Designing a minibinder for a Malvoideae syntaxin N-terminal domain-containing protein

The binder covers two helices and their connecting loop on a syntaxin N-terminal domain-containing protein from Malvoideae. This surface mixes hydrophobic side chains with several arginines and a glutamate.

Target sequence: MPHCEITLPLYKWRLDKCLHFIKFKSKKLSTTMDAANRLSAIAAEMGQLQNEIQEHRRVLNFLLRSVRTMDPARKEARIRATRERIEGLEERQQALRAEQQALIVHGALGRLGD

Starting binder, 86 residues: MTKEELIKKAIELAVESSKKHGISFASMMEYAISLYPDSDDAEEFQVLLKKIASSKSEEERKEIAKKLFNYFSIEELENFIKNLEN

The two are predicted to dock like this:
């Protein structure tokens, strides 16, 4: 909840007052729904990325520990490709985390500023 | 061993090895393809890999893998088996 300096009648009034600005309330609600939908999509993609990263890490371990008779140049190329794929997935995951944090902060600031 | 017997053994080893190493069957088949990176059949292999990755039936995945291994020569199948047995 916002700081207690804000009077309780103003908080109750804000729920009722939004009815006077149907256009503003409808626009605000749509923006809140868009952010919630985007946060849900981000969470789903981050979960998928984590699963893919874990899968590729296990593939990397398989190549390093269990593959014995593969041509050394091909083995090294496969290892490098697997590491590069992991790095790309981690970069995407970092970008999604930054977007998630920005949406959370923006939503919190919007509620306080109302 | 006949080619068909080699394919059956290759599939059995791929299933066993994928479970042992905790990787998906699709990832194990991608490894098999990586042994032959300059194949004229590269686009077909990618189609088959996508079908394996999207399949929810182990038997369907094995049937698709059988199609994939039919592109391998006897020598290539023997090499793949040797890599997994050791």
């Amino acid at each position: 909840m916002p700081h207690c300096e804000i009077t309780l009648p103003l908080y109750k009034w804000r729920l009722d007052k939004c009815l006077h600005f149907i256009k503003f309330k409808s626009k605000k609600l749509s923006t809140t729904m868009d952010a919630a939908n985007r946060l849900s999509a981000i969470a789903a993609e981050m979960g998928q990325l984590q699963n893919e990263i874990q899968e590729h890490r296990r593939v990397l371990n398989f190549l390093l520990r269990s593959v014995r008779t593969m041509d050394p140049a091909r083995k090294e190329a496969r290892i490098r490709a697997t590491r590069e794929r992991i790095e790309g997935l981690e970069e995407r995951q970092q970008a999604l985390r930054a977007e998630q944090q920005a949406l959370i902060v923006h939503g919190a600031l919007g509620r306080l500023g109302d | 061993m006949t080619k068909e017997e080699l394919i059956k053994k290759a599939i059995e080893l791929a299933v066993e090895s994928s479970k042992k190493h905790g990787i998906s069957f699709a990832s194990m088949m991608e490894y098999a393809i990586s042994l032959y990176p300059d194949s004229d059949d590269a686009e077909e292999f990618q189609v088959l890999l996508k079908k394996i990755a999207s399949s929810k039936s182990e038997e369907e995945r094995k049937e698709i893998a059988k199609k994939l291994f039919n592109y391998f020569s006897i020598e290539e199948l023997e090499n793949f088996i040797k890599n997994l047995e050791n």

All structures and outcomes here come from computation, not measurement, and real binding may differ. Every candidate is made by swapping residues in the current lead, initially the starting binder, and is compared with it.

Does changing glutamate 30 to serine and asparagine 86 to lysine leave binding unchanged?

Prediction: No, binding goes down. Glu30, on binder helix 2, forms salt bridges with the target's Arg78 and Arg85, while binder Asn86 grazes target Arg68. The candidate cannot be placed reliably. Both swaps add net positive charge near arginines, so either could contribute.

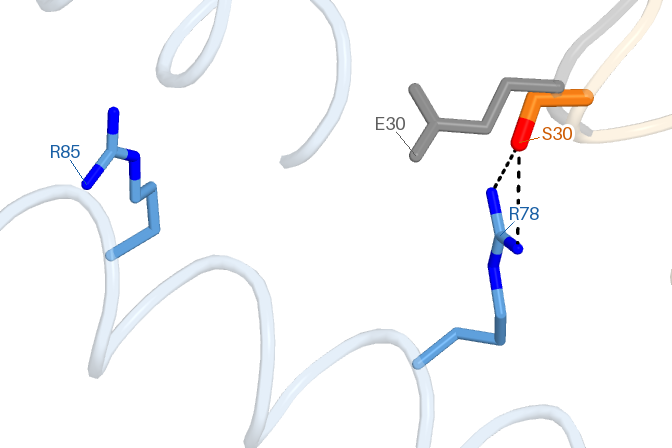
Glutamate 30 to serine near target Arg78 and Arg85, with the old side chain gray, the new one orange and target residues blue. Here and below, any dashes link polar atoms that lie close in one sampled model; the text goes by what most predictions agree on, which may be fewer bonds.

Hypothetically, would leucine 35 to glycine make binding worse or better?

Prediction: Much worse. Leu35, on helix 2, rests against the target's Met70. Glycine has no side chain to offer, which probably matters in this setting, and no dependable binding arrangement emerges.

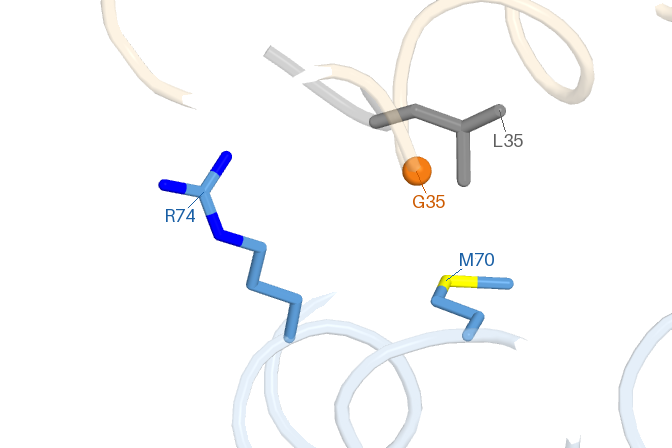
Leucine 35 to glycine, with target Met70 and Arg74.

In which direction does serine 34 to leucine shift affinity?

Prediction: Downward. Ser34, also on helix 2, only brushes the target's Met70, Arg74 and Arg78. Leucine may not fit among the present neighbors, but the candidate's placement is too uncertain to tell.

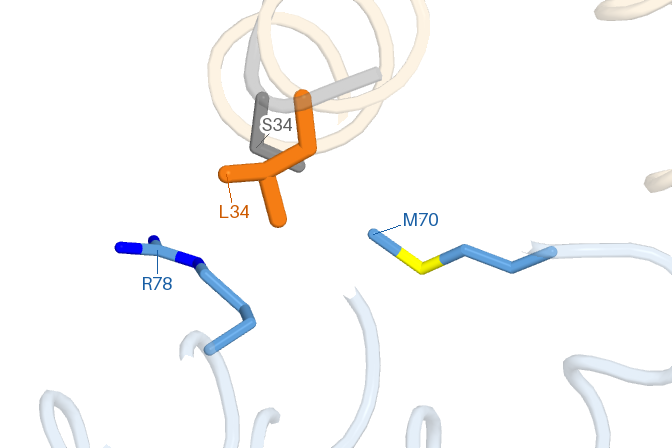
Serine 34 to leucine, overlaid on the earlier design's pose, with target Met70 and Arg78.

Does isoleucine 23 to threonine leave binding unchanged?

Prediction: No, binding falls sharply. From the loop before helix 2, Ile23 lies against the target's Arg58, Val59 and Phe62. Smaller, polar threonine probably covers this greasy patch poorly, though its position is unresolved.

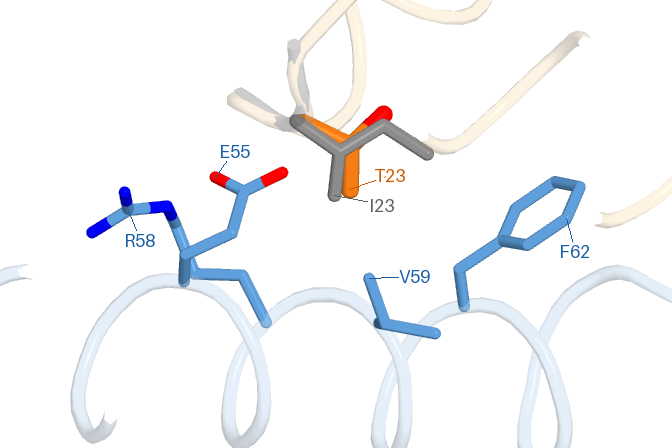
Isoleucine 23 to threonine, overlaid on the earlier design's pose, with target Glu55, Arg58, Val59 and Phe62.

Would asparagine 83 to phenylalanine make this binder worse or better?

Prediction: Much worse. Asn83, on helix 5, hydrogen-bonds to both the backbone and side chain of the target's Thr69. A phenyl ring can make neither bond, which may be why no convincing complex forms.

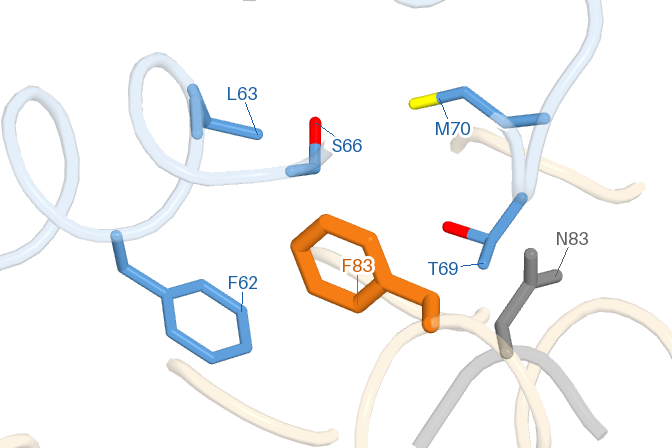
Asparagine 83 to phenylalanine, with target Phe62, Ser66, Thr69 and Met70.

Which way does glycine 22 to proline move affinity?

Prediction: Steeply downward. The backbone of Gly22, in the binder's loop, hydrogen-bonds to the target's Arg58. Proline restricts backbone angles and could distort this turn, although the candidate's geometry is uncertain.

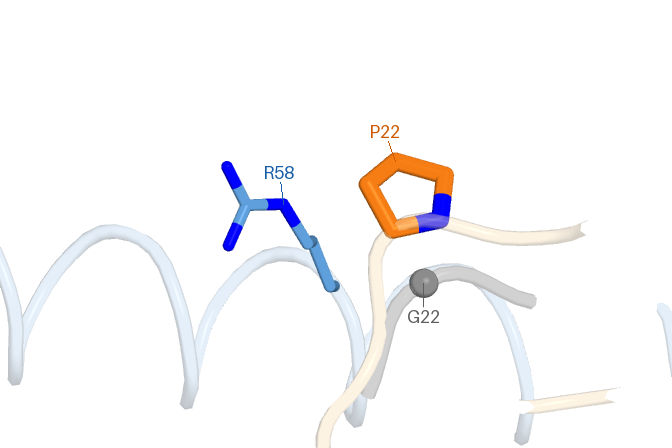
Glycine 22 to proline, with target Arg58.

Does changing tyrosine 31 to tryptophan and leucine 35 to phenylalanine leave binding unchanged?

Prediction: Yes, roughly unchanged. On helix 2, Trp31 keeps tyrosine's contacts with the target's Phe62 and Val67 and adds Leu63. Binder Phe35 gives up target Met70 and only skims Arg74. Gain and loss may cancel, and the current lead stays.

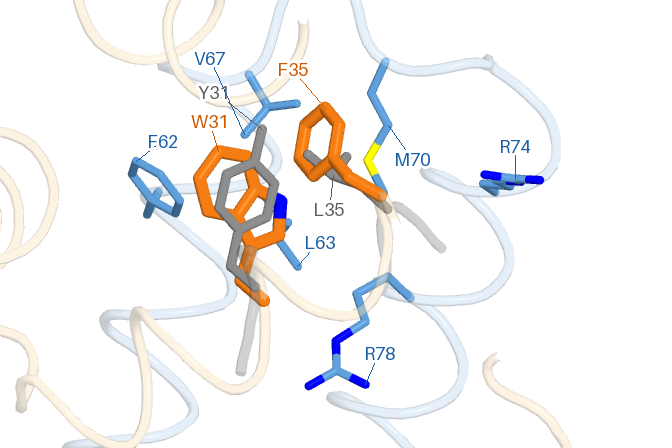
Tyrosine 31 to tryptophan and leucine 35 to phenylalanine, with target Phe62, Leu63, Val67, Met70, Arg74 and Arg78.

Hypothetically, would tyrosine 31 to valine make binding worse or better?

Prediction: Much better. Val31 nestles against the target's Leu63 instead of Phe62 and Val67. Binder Leu35 shifts from target Met70 to Lys75, and binder Asn83 from target Thr69 to Arg68. A compact hydrophobic side chain seems to let the binder settle differently. This becomes the current lead.

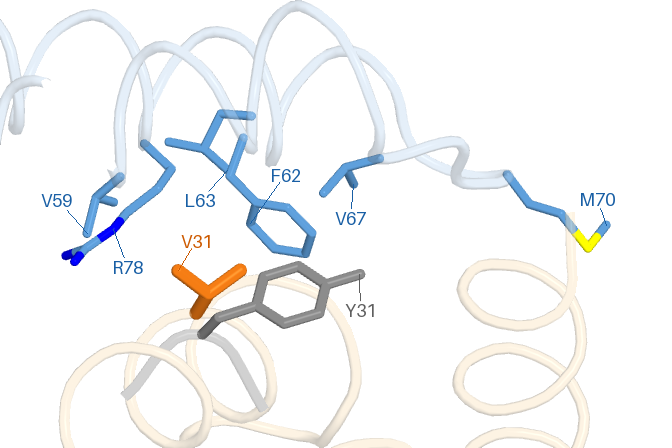
Tyrosine 31 to valine, with target Phe62, Leu63 and Val67.

In which direction does serine 27 to threonine shift affinity?

Prediction: Neither direction, to any clear degree. Both residues offer a hydroxyl from helix 2 that hydrogen-bonds to the target's Glu55. Nearby packing rearranges without evident benefit, and the swap is not kept.

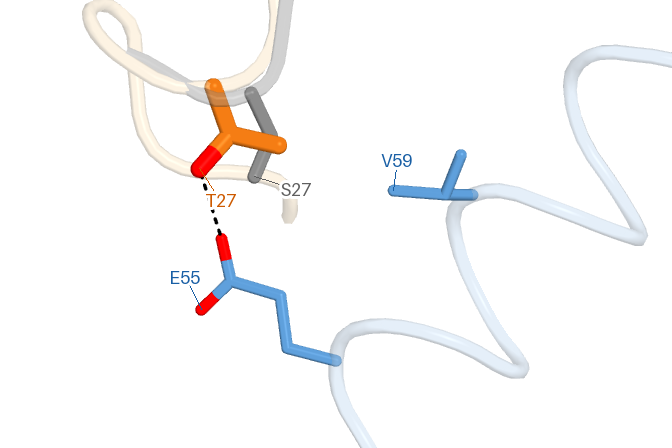
Serine 27 to threonine, with target Glu55 and Val59.

Does changing histidine 21 to phenylalanine and tyrosine 36 to isoleucine leave binding unchanged?

Prediction: No, binding drops greatly. Phe21, on helix 1, retains histidine's contact with the target's Phe62 and adds Ser66. Ile36, on helix 2, keeps a backbone bond to target Arg74 but loses tyrosine's hydrogen bond to the Arg68 backbone. Binder Pro37 also releases Arg74. The lost bonds may matter, but neither swap is tested alone.

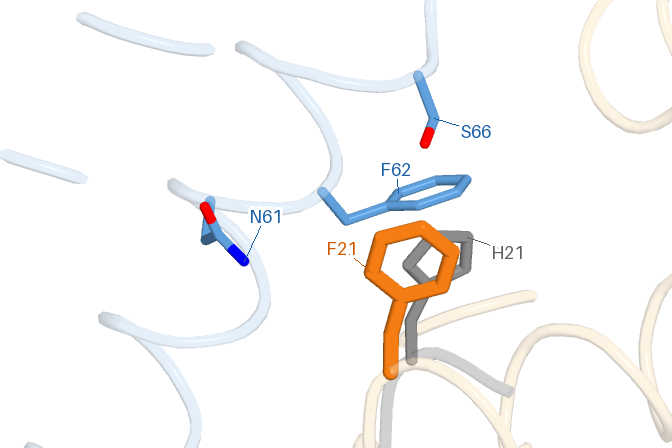
Histidine 21 to phenylalanine, with target Asn61, Phe62 and Ser66.

Would leucine 35 to glutamine make this binder worse or better?

Prediction: Worse. Leu35 now leans on the target's Arg74 and Lys75, whereas glutamine meets Met70. A polar amide may suit the hydrocarbon stems of those long side chains less well, and the bonds binder Asn83 regains with target Thr69 apparently do not compensate.

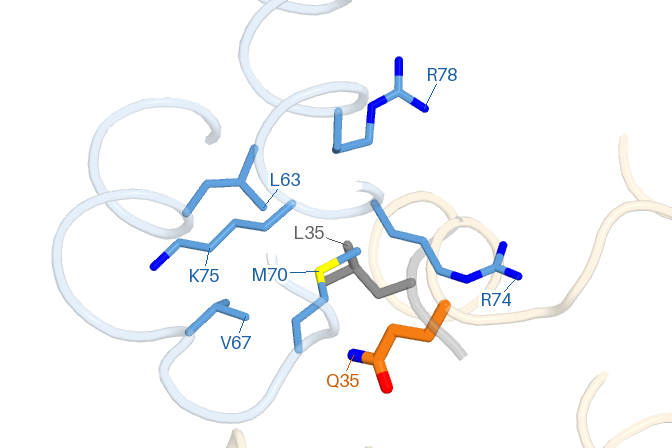
Leucine 35 to glutamine, with target Met70, Arg74 and Lys75.

Which way does affinity move with leucine 35 to glycine and asparagine 83 to aspartate?

Prediction: Upward. Gly35 abandons leucine's packing against the target's Arg74 and Lys75. Asp83 keeps the bond to the target's Arg68 backbone, adds bonds to Thr69 and fits against Val67 through Thr69. Binder Tyr36 reaches target Met70, and binder Asn79 reaches Thr69. Aspartate plausibly suits this loop, but glycine's earlier setback came with Tyr31 present, so the credit cannot be divided. Both swaps enter the current lead.

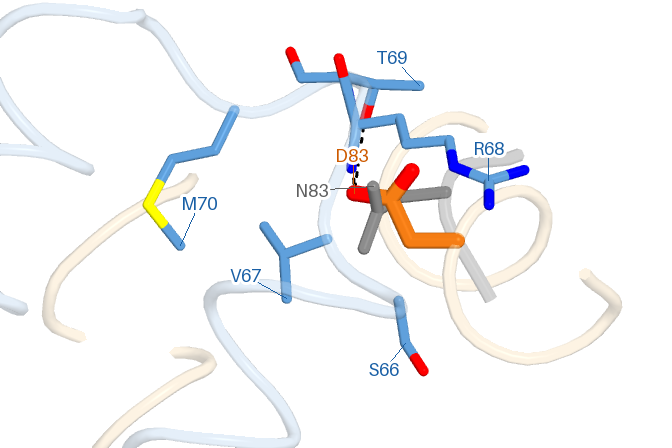
Asparagine 83 to aspartate, with target Val67, Arg68 and Thr69.

Does serine 27 to arginine leave binding unchanged?

Prediction: Yes, essentially unchanged. Arg27 trades the hydrogen bond to the target's Glu55 for one to His56 and lies along Val59. The position seems to accept different polar partners. The current lead keeps serine.

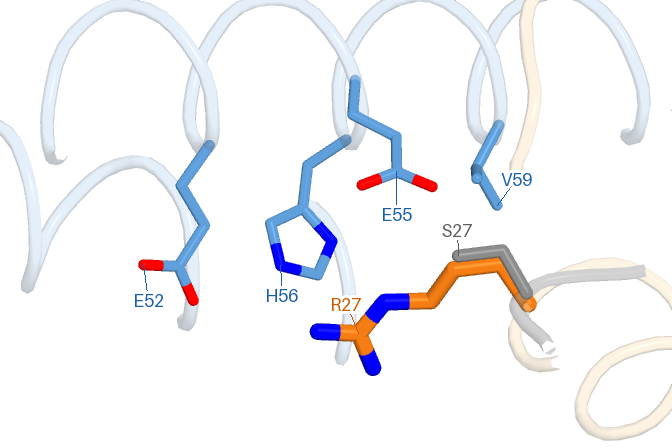
Serine 27 to arginine, with target Glu55, His56 and Val59.

Hypothetically, would proline 37 to arginine plus leucine 84 to isoleucine make binding worse or better?

Prediction: Worse. The loop residue Pro37 bonds through its backbone to the target's Arg74, which Arg37 merely grazes. On helix 5, Ile84 has as little contact with target Phe62 as leucine does. Binder Asp38 gains a salt bridge to Arg74, but lost backbone bonds from binder positions 34 and 37 may outweigh it. The swaps' separate effects are unknown.

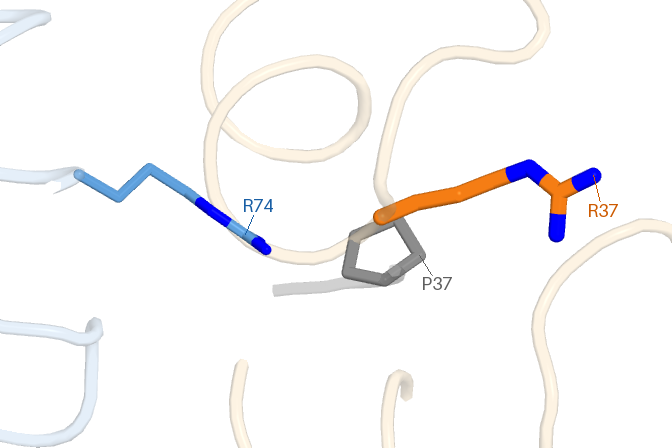
Proline 37 to arginine, with target Arg74.

In which direction does serine 34 to leucine shift affinity in the current lead?

Prediction: Upward. Leu34 replaces serine's backbone bond to the target's Arg74 with packing along Arg78. Binder Tyr36 and Asp38 engage Arg74, and binder Leu84 meets target Phe62, though binder Glu30 loses its salt bridge to Arg78. The same swap scores lower in the starting binder, so the smaller neighbors Val31 and Gly35 may have made room. This becomes the current lead.

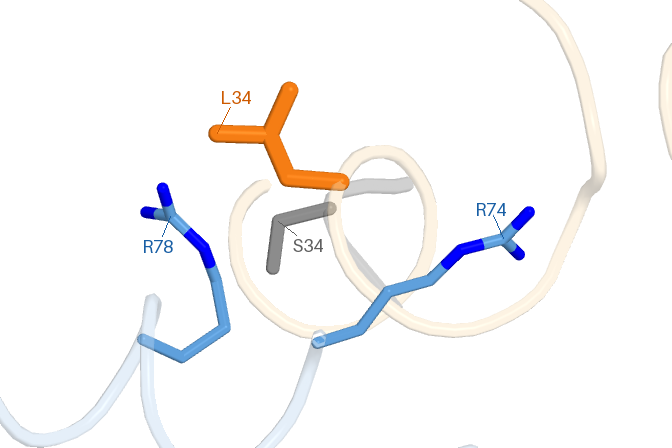
Serine 34 to leucine, with target Arg74 and Arg78.

Does changing valine 31 to leucine and phenylalanine 80 to valine leave binding unchanged?

Prediction: No, binding declines steeply. Leu31 adds the target's Val59 and Phe62 to valine's Leu63 contact, while binder position 80, on helix 5, stays marginal to target Thr69. Binder Glu30 loses target Arg85, and binder Tyr36 loses Met70. Leucine might displace helix 2, or removing phenylalanine might loosen the binder's fold; the contacts do not settle it.

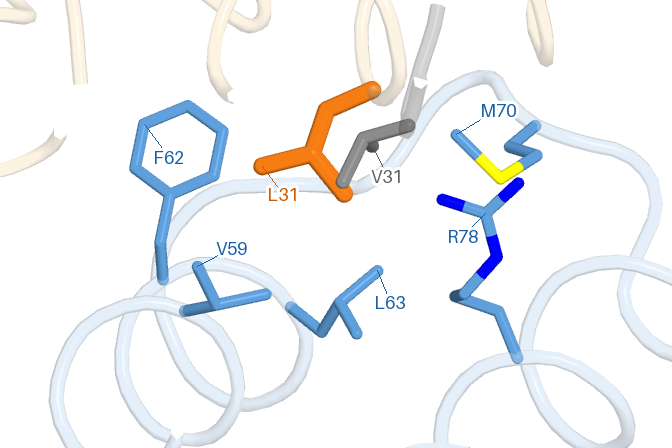
Valine 31 to leucine, with target Val59, Phe62 and Leu63.

Would glycine 22 to glutamine plus serine 24 to aspartate make this binder worse or better?

Prediction: Much worse. Gln22 preserves the backbone bond to the target's Arg58 and adds packing there. Asp24, in the same loop, keeps its backbone bond to target Glu55 but replaces serine's side-chain hydrogen bond with a nearby like charge. Repulsion is a likely cause, though losing glycine's flexibility could contribute.

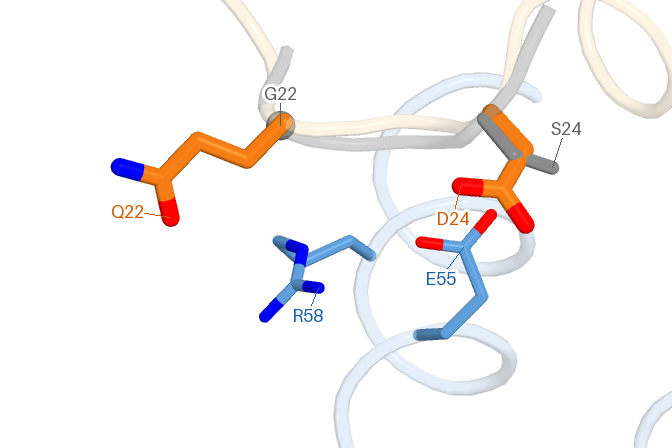
Serine 24 to aspartate and glycine 22 to glutamine, with target Glu55 and Arg58.

The best design overall carries tyrosine 31 to valine, serine 34 to leucine, leucine 35 to glycine and asparagine 83 to aspartate. It is predicted to bind far better than the starting binder, with a confidently modelled interface.

Final sequence: MTKEELIKKAIELAVESSKKHGISFASMMEVAILGYPDSDDAEEFQVLLKKIASSKSEEERKEIAKKLFNYFSIEELENFIKDLEN

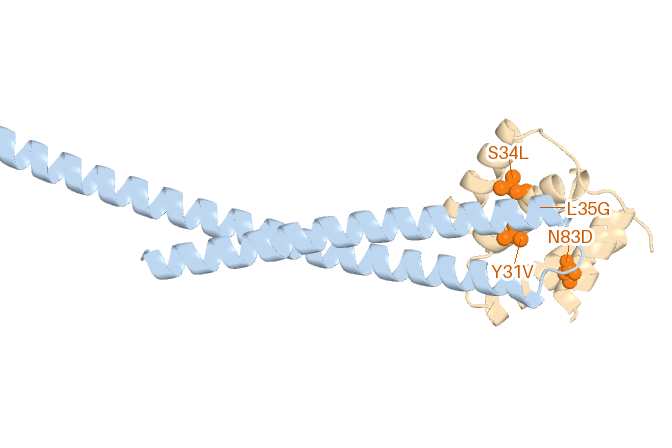
The whole final complex, with the target pale blue, the binder pale orange and side chains that differ from the start as orange spheres.

What does this target want from a binder?

The predictions favor hydrophobic cover for the target's Val59, Phe62 and Leu63, supplied by binder Ile23, Met28, Leu84 and a compact Val31, with His21 alongside. They favor a flexible Gly22 by target Arg58 and a hydroxyl at binder position 24 for target Glu55, while position 27 tolerates several polar residues. The target's Arg68 and Thr69 suit a small hydrogen-bonding side chain such as binder Asp83. Binder Tyr36 covers target Met70 and joins Pro37 in backbone bonding to target Arg74, while acidic Asp38 and Glu30 pair with target Arg74 and Arg85.

The predictions disfavor proline at binder position 22, threonine at 23 and phenylalanine at 83. Less certainly, they argue against an acid facing target Glu55 or added positive charge near the arginines. Leu34 and Gly35 are favored only in combination with other swaps, so bulk along helix 2 is best chosen with its neighbors in mind.